# Side-chain swaps in a minibinder against a bacterial reactive intermediate/imine deaminase

Target, a bacterial reactive intermediate/imine deaminase: MKIETITTPEAPKAIGPYSQALKVHDCHSSIAAGLIFVSGQLPMDPESAIITGQNISEQTQRCLMNIMAILKAANATINQILKVTVFMTDLAGFNEFNSVYEKFMGNHKPARACVQVNALPKGAMIEIDAIALGTMEDEA

Starting minibinder: RRLSLKEIEDKAAELAKKDLRKKGIKVEQIVFFVDKVTSSDDDDDDLEVILRGFLPDEVGPIALYKIRIKKGKVKILN

In silico complex, binder last:
Amino acid sequence: MKIETITTPEAPKAIGPYSQALKVHDCHSSIAAGLIFVSGQLPMDPESAIITGQNISEQTQRCLMNIMAILKAANATINQILKVTVFMTDLAGFNEFNSVYEKFMGNHKPARACVQVNALPKGAMIEIDAIALGTMEDEA
Amino acid sequence: RRLSLKEIEDKAAELAKKDLRKKGIKVEQIVFFVDKVTSSDDDDDDLEVILRGFLPDEVGPIALYKIRIKKGKVKILN
């Protein structure tokens, strides 16, 4: 088993004792797929680290774009997402969130949980994490 | 040598940007992601790529391309 730290400037920088994502490699195969654990993404602009978006729809898009950027750095695509967890401060916005989520996922339907929480960092309305399947890579 | 996902994305996005510019669309703010890569039947140098473009300020994808990459040649299919 090997653990790789994933970083990219195309998503918000990790500003604490965590990583943007970790990729776990299977030790039983020289080219086996692994798992990618993406840290919860706030709707932050990657460069400024300021919350962007004035409503659930805009904040949902920013979170999902940050996840996609991290998956890209891990050599993975959206259809490799296995599990998504969604944290919202107000579930009254669920249909608005879900409309944007559907546009991003298309025909892909990961396992999903969505829960209401009392608060999120930086006053965000939504935070999203993901677990994805790694890509099997050919040897160079 | 097989192309990496990053190389595939870069080639596909470059062609998509050229096409969008011809349509008068500003491309500098667009972020592209590869959704899917599939090989042709008997030739894994012949790739079909699904590429989407997003604007941070506009909800949902603003561009969708199906692109063929074969031996360095890049062509929009849709």

All structures and binding effects described here were computed rather than measured.

## Arg2 to Asn

Grafting Arg2 to Asn onto the starting design left its predicted grip on the target about the same. In the binder's opening loop, arginine had rested against target Asp138 and formed a salt bridge with it, whereas the shorter, neutral asparagine only grazed it. The charge pair therefore seemed to contribute little, and the starting design remained the current lead.

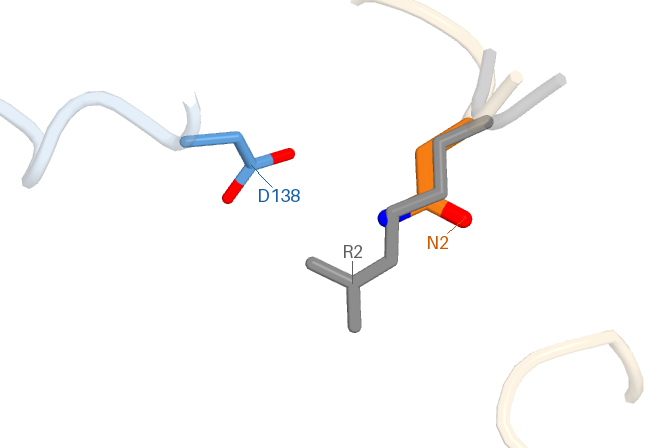
Arg2 to Asn beside target Asp138, with the old side chain gray, the new one orange and the target residue blue. Only one of the repeated predictions is pictured each time, with dashes for its possible hydrogen bonds; the discussion ignores those that don't recur across predictions.

## Leu5 to Phe, Asp35 to Asn, Leu55 to Ile and Val59 to Ala

The thing to know about these swaps is that together they greatly weakened the predicted interaction. In the current lead, helix residue Leu5 lay against target Asn75, Ala76 and Thr77, and loop residue Val59 against target Ser57, Glu58 and Val100. Backbone hydrogen bonds joined binder Asp35 to target Thr77 and Asn79, and binder Leu55 to target Gln61. The mutant could not be placed reliably on the target, and no single swap could be blamed.

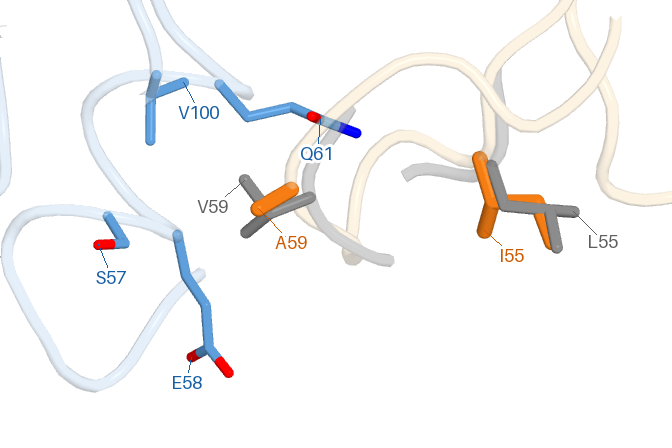
Val59 to Ala and Leu55 to Ile, laid onto the earlier pose near target Ser57, Glu58, Gln61 and Val100.

## Glu9 to Leu, Lys36 to Val, Arg52 to Ala and Phe54 to Leu

The computed expectation was that this mutant would bind far more weakly, and no dependable arrangement emerged for it. On the binder's second strand, Phe54 had covered target Met65 and Phe104, while Arg52 hydrogen-bonded to the backbone of target Lys103 and Phe104. Binder Glu9 had paired with target Lys72, and binder Lys36 had brushed target Asn79. Losing an aromatic ring from a hydrophobic patch may have mattered, although that swap was not isolated.

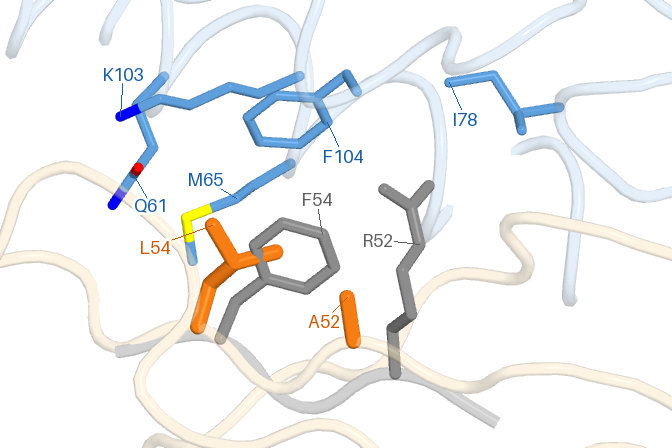
Phe54 to Leu and Arg52 to Ala, with target Gln61, Met65, Ile78, Lys103 and Phe104.

## Phe32 to Glu

Once Phe32 to Glu was made, the modelled interaction was severely undermined, leaving no trustworthy placement. This residue on the binder's first strand had hardly touched target Lys72, so its contacts did not explain the loss. The ring may instead have supported the binder's own fold, a role poorly suited to a charged side chain.

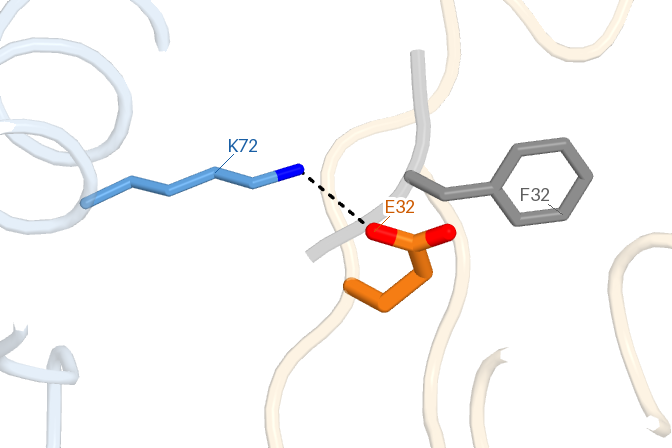
Phe32 to Glu near target Lys72.

## Glu9 to Asn

Grafting Glu9 to Asn onto the current lead improved its predicted grip. Glutamate, on the binder's first helix, had lain against target Lys72 and formed a salt bridge with it. Asparagine kept the packing without the charge pair, suggesting that a compact, neutral side chain suited this site better than an acid. The mutant became the current lead.

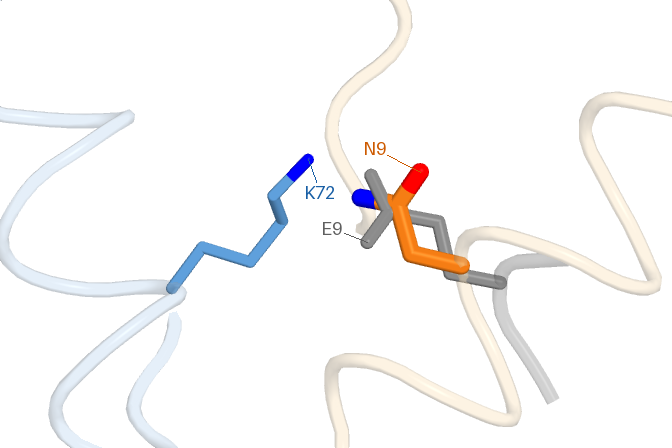
Glu9 to Asn beside target Lys72.

## Arg2 to Lys, Lys6 to Glu, Asn9 to Glu and Pro61 to Asn

The main point about this combination is that it sharply weakened the predicted interaction. The binder adopted a different pose, in which its residue 9 left target Lys72 for a salt bridge with target Lys103. Binder residues 2 and 6 lost their faint contacts with target Asp138 and Asn75, and binder residue 61 skimmed target Met68 instead of Lys103. A new salt bridge was thus no guarantee of a better design.

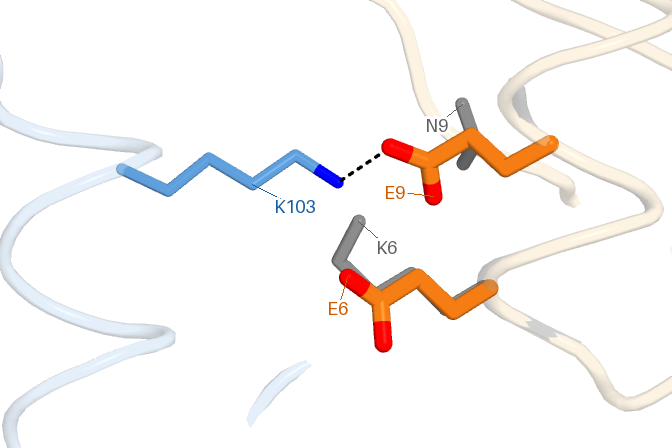
Asn9 to Glu and Lys6 to Glu with target Lys103, the old binder laid onto the new pose.

## Arg1 to Ala, Phe33 to Tyr, Asp35 to Asn and Arg52 to Met

These swaps together were expected to weaken binding greatly. On the binder's first strand, Phe33 had covered target Met65, Met68 and Ala69, whereas the more polar tyrosine met Met68, Ala69 and Lys72. Binder residue 35 traded its backbone bonds to target Thr77 and Asn79 for contact with Ile78 and a bond to the Phe104 backbone. Binder Met52 lost arginine's hydrogen bonds, and residue 1 made no lasting contact in either form. New packing by binder Val34 and Lys36, on target Thr77 and Asn79 respectively, suggested that the strand had shifted.

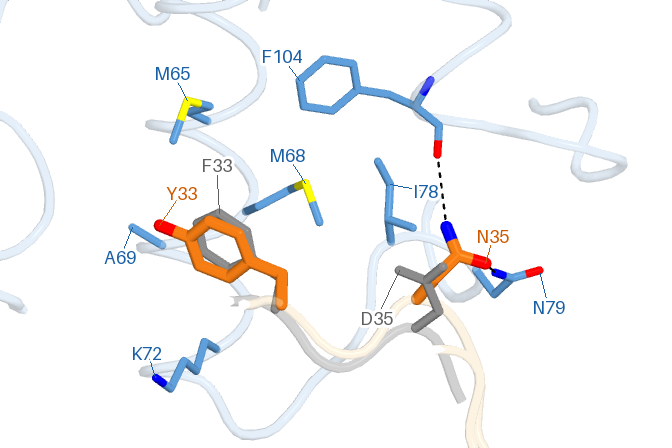
Phe33 to Tyr and Asp35 to Asn, with target Met65, Met68, Ala69, Lys72, Ile78, Asn79 and Phe104.

## Asp35 to Tyr

Once Asp35 to Tyr was made, the predicted interaction was badly undermined. The tyrosine reached target Ile78 and kept the backbone hydrogen bond to Asn79, but the bond to Thr77 disappeared. Binder Arg52 also stopped leaning on target Phe104. In this setting, accommodating the ring may have cost the strand part of its backbone attachment.

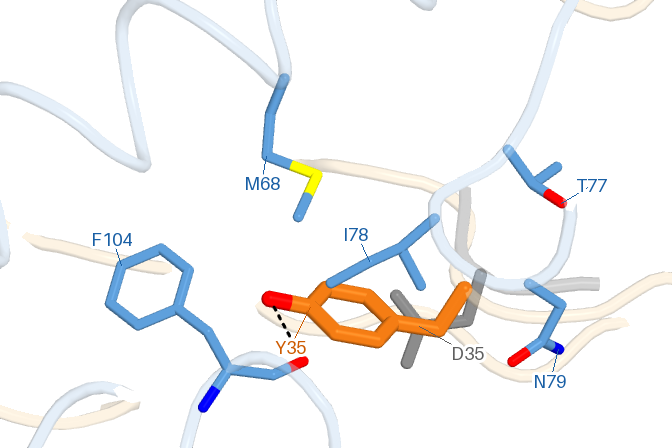
Asp35 to Tyr among target Met68, Thr77, Ile78, Asn79 and Phe104.

## Asp35 to Ser

Grafting Asp35 to Ser onto the current lead loosened its modelled grip, though less than tyrosine had. Again the backbone bond to target Asn79 survived, while the bond to Thr77 and the packing of binder Arg52 against target Phe104 were lost. Since serine is small, bulk alone was unlikely to explain these losses.

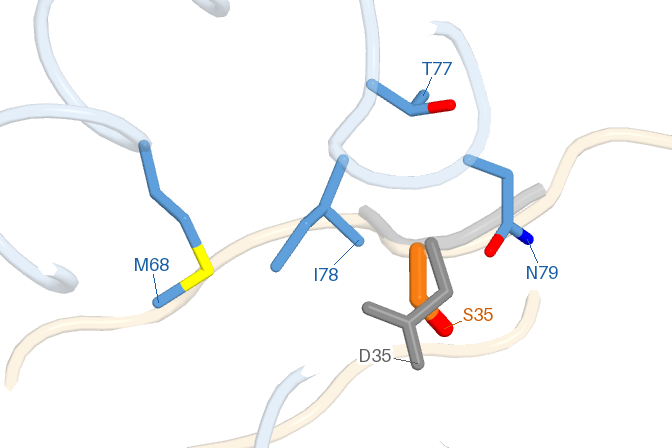
Asp35 to Ser among target Met68, Thr77, Ile78 and Asn79.

## Leu5 to Glu, Lys6 to Asn, Phe54 to Val and Glu58 to Leu

The thing to know about this set is that it greatly weakened the computed interaction, leaving the binder's position uncertain. Binder Lys6 had only brushed target Asn75, and binder Glu58 had held target Gln61 through a backbone bond. Likelier causes, though neither was isolated, were the charge introduced where Leu5 had met target Asn75, Ala76 and Thr77, and the removal of the Phe54 ring from target Met65 and Phe104.

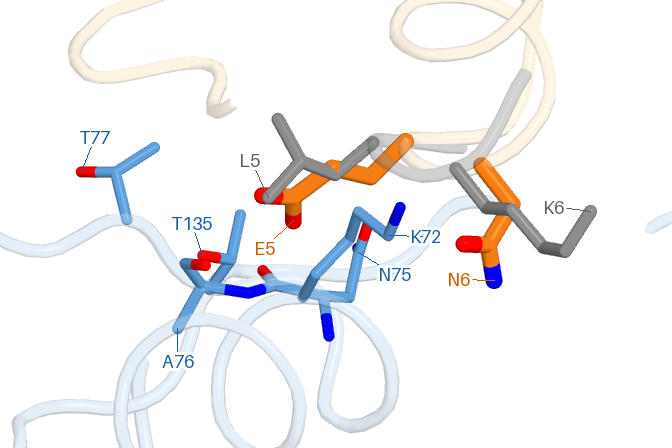
Leu5 to Glu and Lys6 to Asn, laid onto the earlier pose near target Lys72, Asn75, Ala76, Thr77 and Thr135.

## Ser4 to Thr, Leu5 to Ile, Asp35 to Tyr and Val59 to Ile

The prediction was that these swaps would strengthen binding, and the mutant became the current lead. Binder Ile5 kept leucine's contacts and added target Lys72, while binder Ile59 kept valine's and added target Gln61. Binder Thr4, like serine, merely grazed target Asn75.

Binder Tyr35 lay against target Ile78, Asn79 and Met105 and hydrogen-bonded to the Met105 backbone. This time it retained the backbone bond to Thr77 and gave up that to Asn79. Binder Arg52 again lost its packing on target Phe104, so that contact appeared dispensable. Tyrosine had been harmful alone, and its companions may have allowed it to settle differently, but the credit belonged to the whole set.

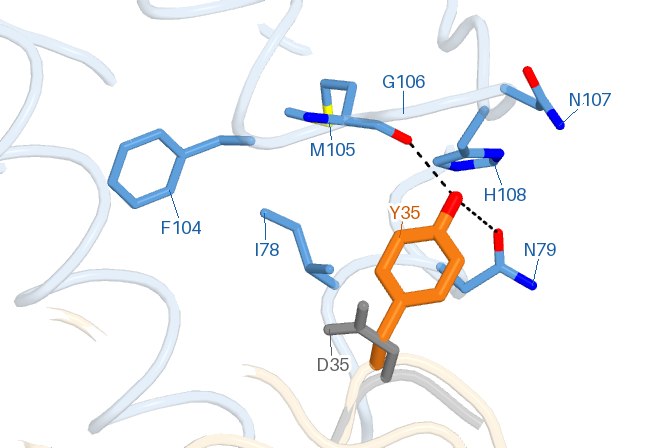
Asp35 to Tyr with target Ile78, Asn79 and the stretch from Phe104 to His108.

## Asn9 to Glu

Once Asn9 to Glu was made, the predicted interaction was undermined. Glutamate kept the packing on target Lys72 and restored the salt bridge, but it also sat close to target Glu10. Repulsion between the acids may have outweighed the attraction, which would also account for the earlier gain with asparagine.

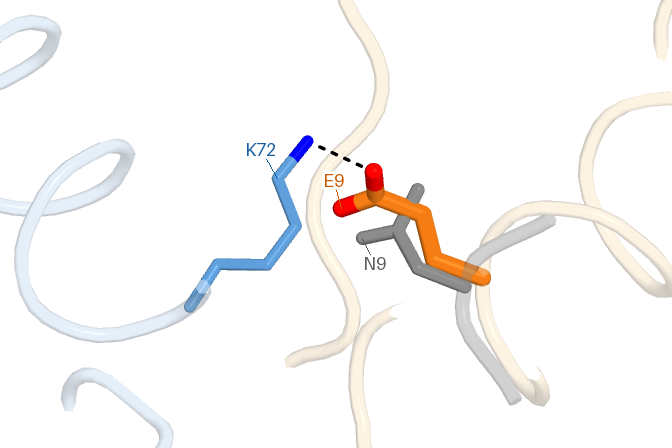
Asn9 to Glu beside target Lys72.

## Lys6 to Arg

Grafting Lys6 to Arg onto the current lead left its computed grip essentially unchanged. Lysine, on the binder's first helix, had scarcely reached target Lys72. Arginine lay against it and formed a salt bridge with target Glu10, but the nearby positive charge of Lys72 plausibly cancelled the benefit. The swap was not kept.

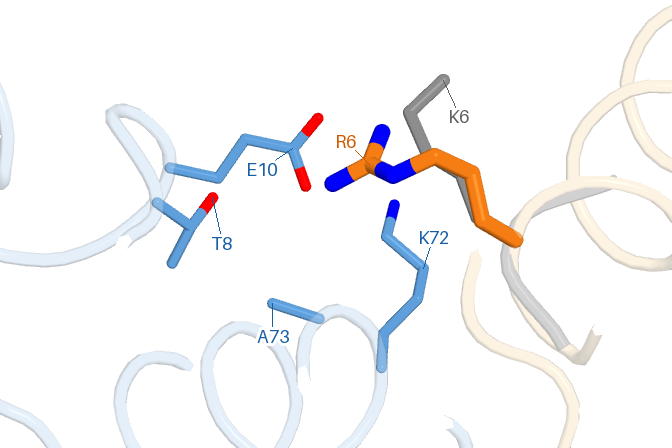
Lys6 to Arg with target Thr8, Glu10, Lys72 and Ala73.

## Arg1 to Ile, Val34 to Tyr, Tyr35 to Glu and Pro61 to Arg

What stood out about this mutant was a far weaker predicted interaction, with no reliable binding geometry. Binder Arg1 and Pro61 had made only glancing contacts with target Asp138 and Lys103. Binder Val34, however, had rested on target Thr77, and binder Tyr35 on target Ile78, Asn79 and Met105. Enlarging the valine and charging its neighbor may have spoiled the strand's fit, though the effects could not be separated.

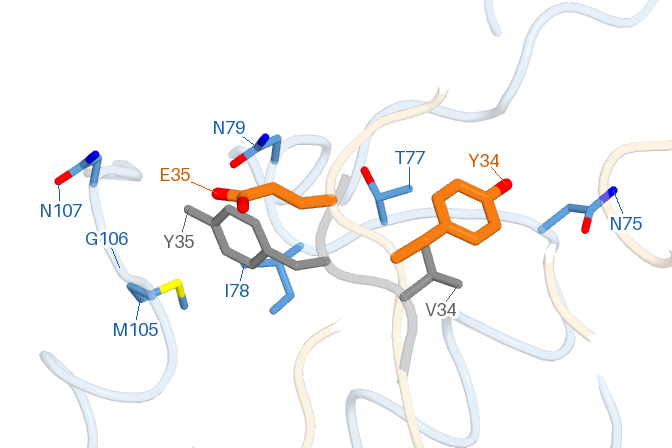
Tyr35 to Glu and Val34 to Tyr, with target Asn75, Thr77, Ile78, Asn79 and Met105 through Asn107.

## Arg52 to Met

Arg52 to Met was expected to leave binding about the same. Methionine could not replace arginine's hydrogen bonds to the backbone of target Lys103 and Phe104, and it touched those residues only lightly. The bonds apparently added little to the current lead, which was retained.

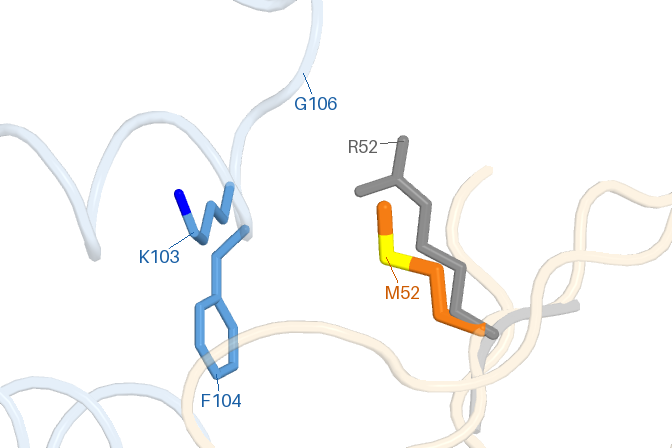
Arg52 to Met near target Lys103, Phe104 and Gly106.

## Pro61 to Lys

With Pro61 to Lys in place, the modelled interaction was weakened. Proline had brushed target Lys103, whereas lysine found no stable partner. Binder Phe54 lost contact with target Met65 as binder Pro56 gained it, and binder Tyr35 added bonds to the backbone of target Asn107 and His108. Proline restricts backbone motion, so it may have held this binder loop in a favorable shape.

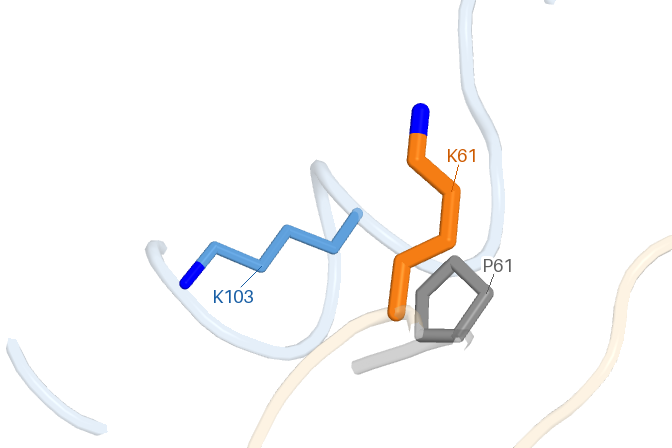
Pro61 to Lys near target Lys103.

## Arg2 to Gln, Phe32 to Tyr, Phe33 to Ile and Glu58 to Gln

Grafting these swaps onto the current lead greatly loosened its predicted grip. Binder Gln2 lost arginine's salt bridge and backbone bond to target Asp138, and binder Ile33 reached target Met68 but no longer Ala69. Binder residues 32 and 58 kept their contacts. Elsewhere, binder Tyr35 gained target Phe104 but lost its bond to Thr77, and binder Ile59 no longer pressed on target Gln61. The damage seemed to be spread across the interface.

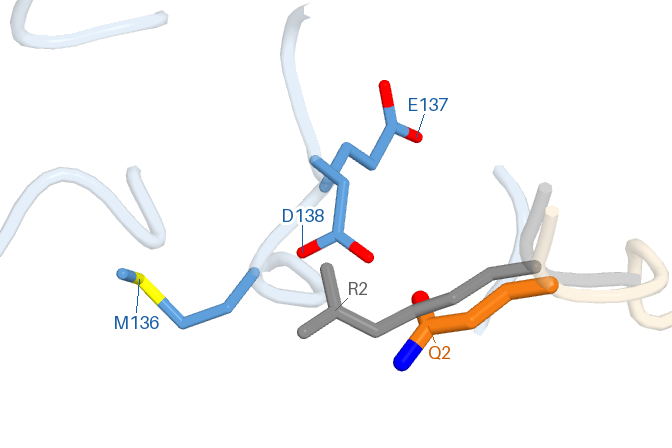
Arg2 to Gln beside target Met136, Glu137 and Asp138.

## Arg2 to Lys, Lys6 to Asp, Val34 to Pro and Pro61 to Arg

The thing to know about this combination is that it severely weakened the computed interaction, and no credible pose was found. Binder Arg2 had engaged target Asp138 and binder Val34 target Thr77, while binder Lys6 and Pro61 had made only marginal contacts. Proline lacks an amide hydrogen and may have disrupted the first strand, although removing Pro61 could also have contributed.

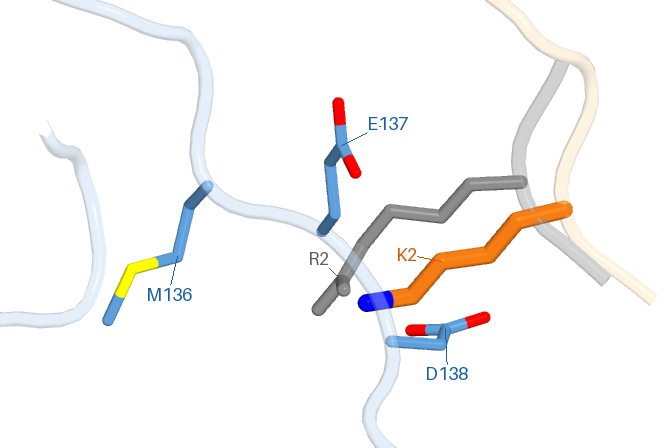
Arg2 to Lys, laid onto the earlier pose beside target Met136, Glu137 and Asp138.

## The resulting design and what the target favors

The best design carried Ser4 to Thr, Leu5 to Ile, Glu9 to Asn, Asp35 to Tyr and Val59 to Ile. It was predicted to bind far better than the starting design, with a confidently modelled interface.

Final minibinder: RRLTIKEINDKAAELAKKDLRKKGIKVEQIVFFVYKVTSSDDDDDDLEVILRGFLPDEIGPIALYKIRIKKGKVKILN

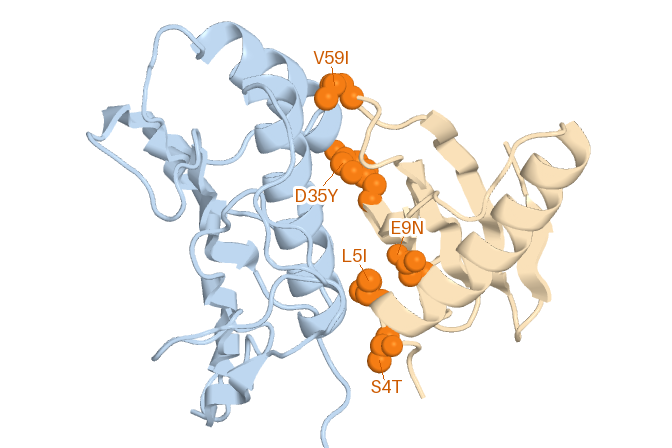
The whole final complex, with the target pale blue, the binder pale orange and side chains that differ from the start as orange spheres.

The predictions favored a hydrophobic center, with binder Val31, Phe33 and Phe54 covering target Met65, Met68, Ala69 and Phe104. Aliphatic side chains flanked it: binder Ile5 against target Lys72 and Asn75 through Thr77, and binder Ile59 against target Ser57, Glu58, Gln61 and Val100. Backbone hydrogen bonds tied binder residues 55, 58 and 60 to target Gln61, and binder residue 35 to target Thr77, where binder Val34 also rested. These side-chain preferences were inferred from contacts and combined swaps. Tyrosine at binder position 35 was favored only alongside Thr4, Ile5 and Ile59.

Single swaps favored neutral asparagine over glutamate at binder position 9, near the opposite charges of target Lys72 and Glu10. They also favored keeping binder Phe32 and Pro61 despite their slight contacts, whereas Arg2 and Arg52 each tolerated a neutral replacement. The predictions argued against charges at binder positions 32 and 61, against combinations that removed the central aromatic rings, and against adding a salt bridge without checking for like charges nearby.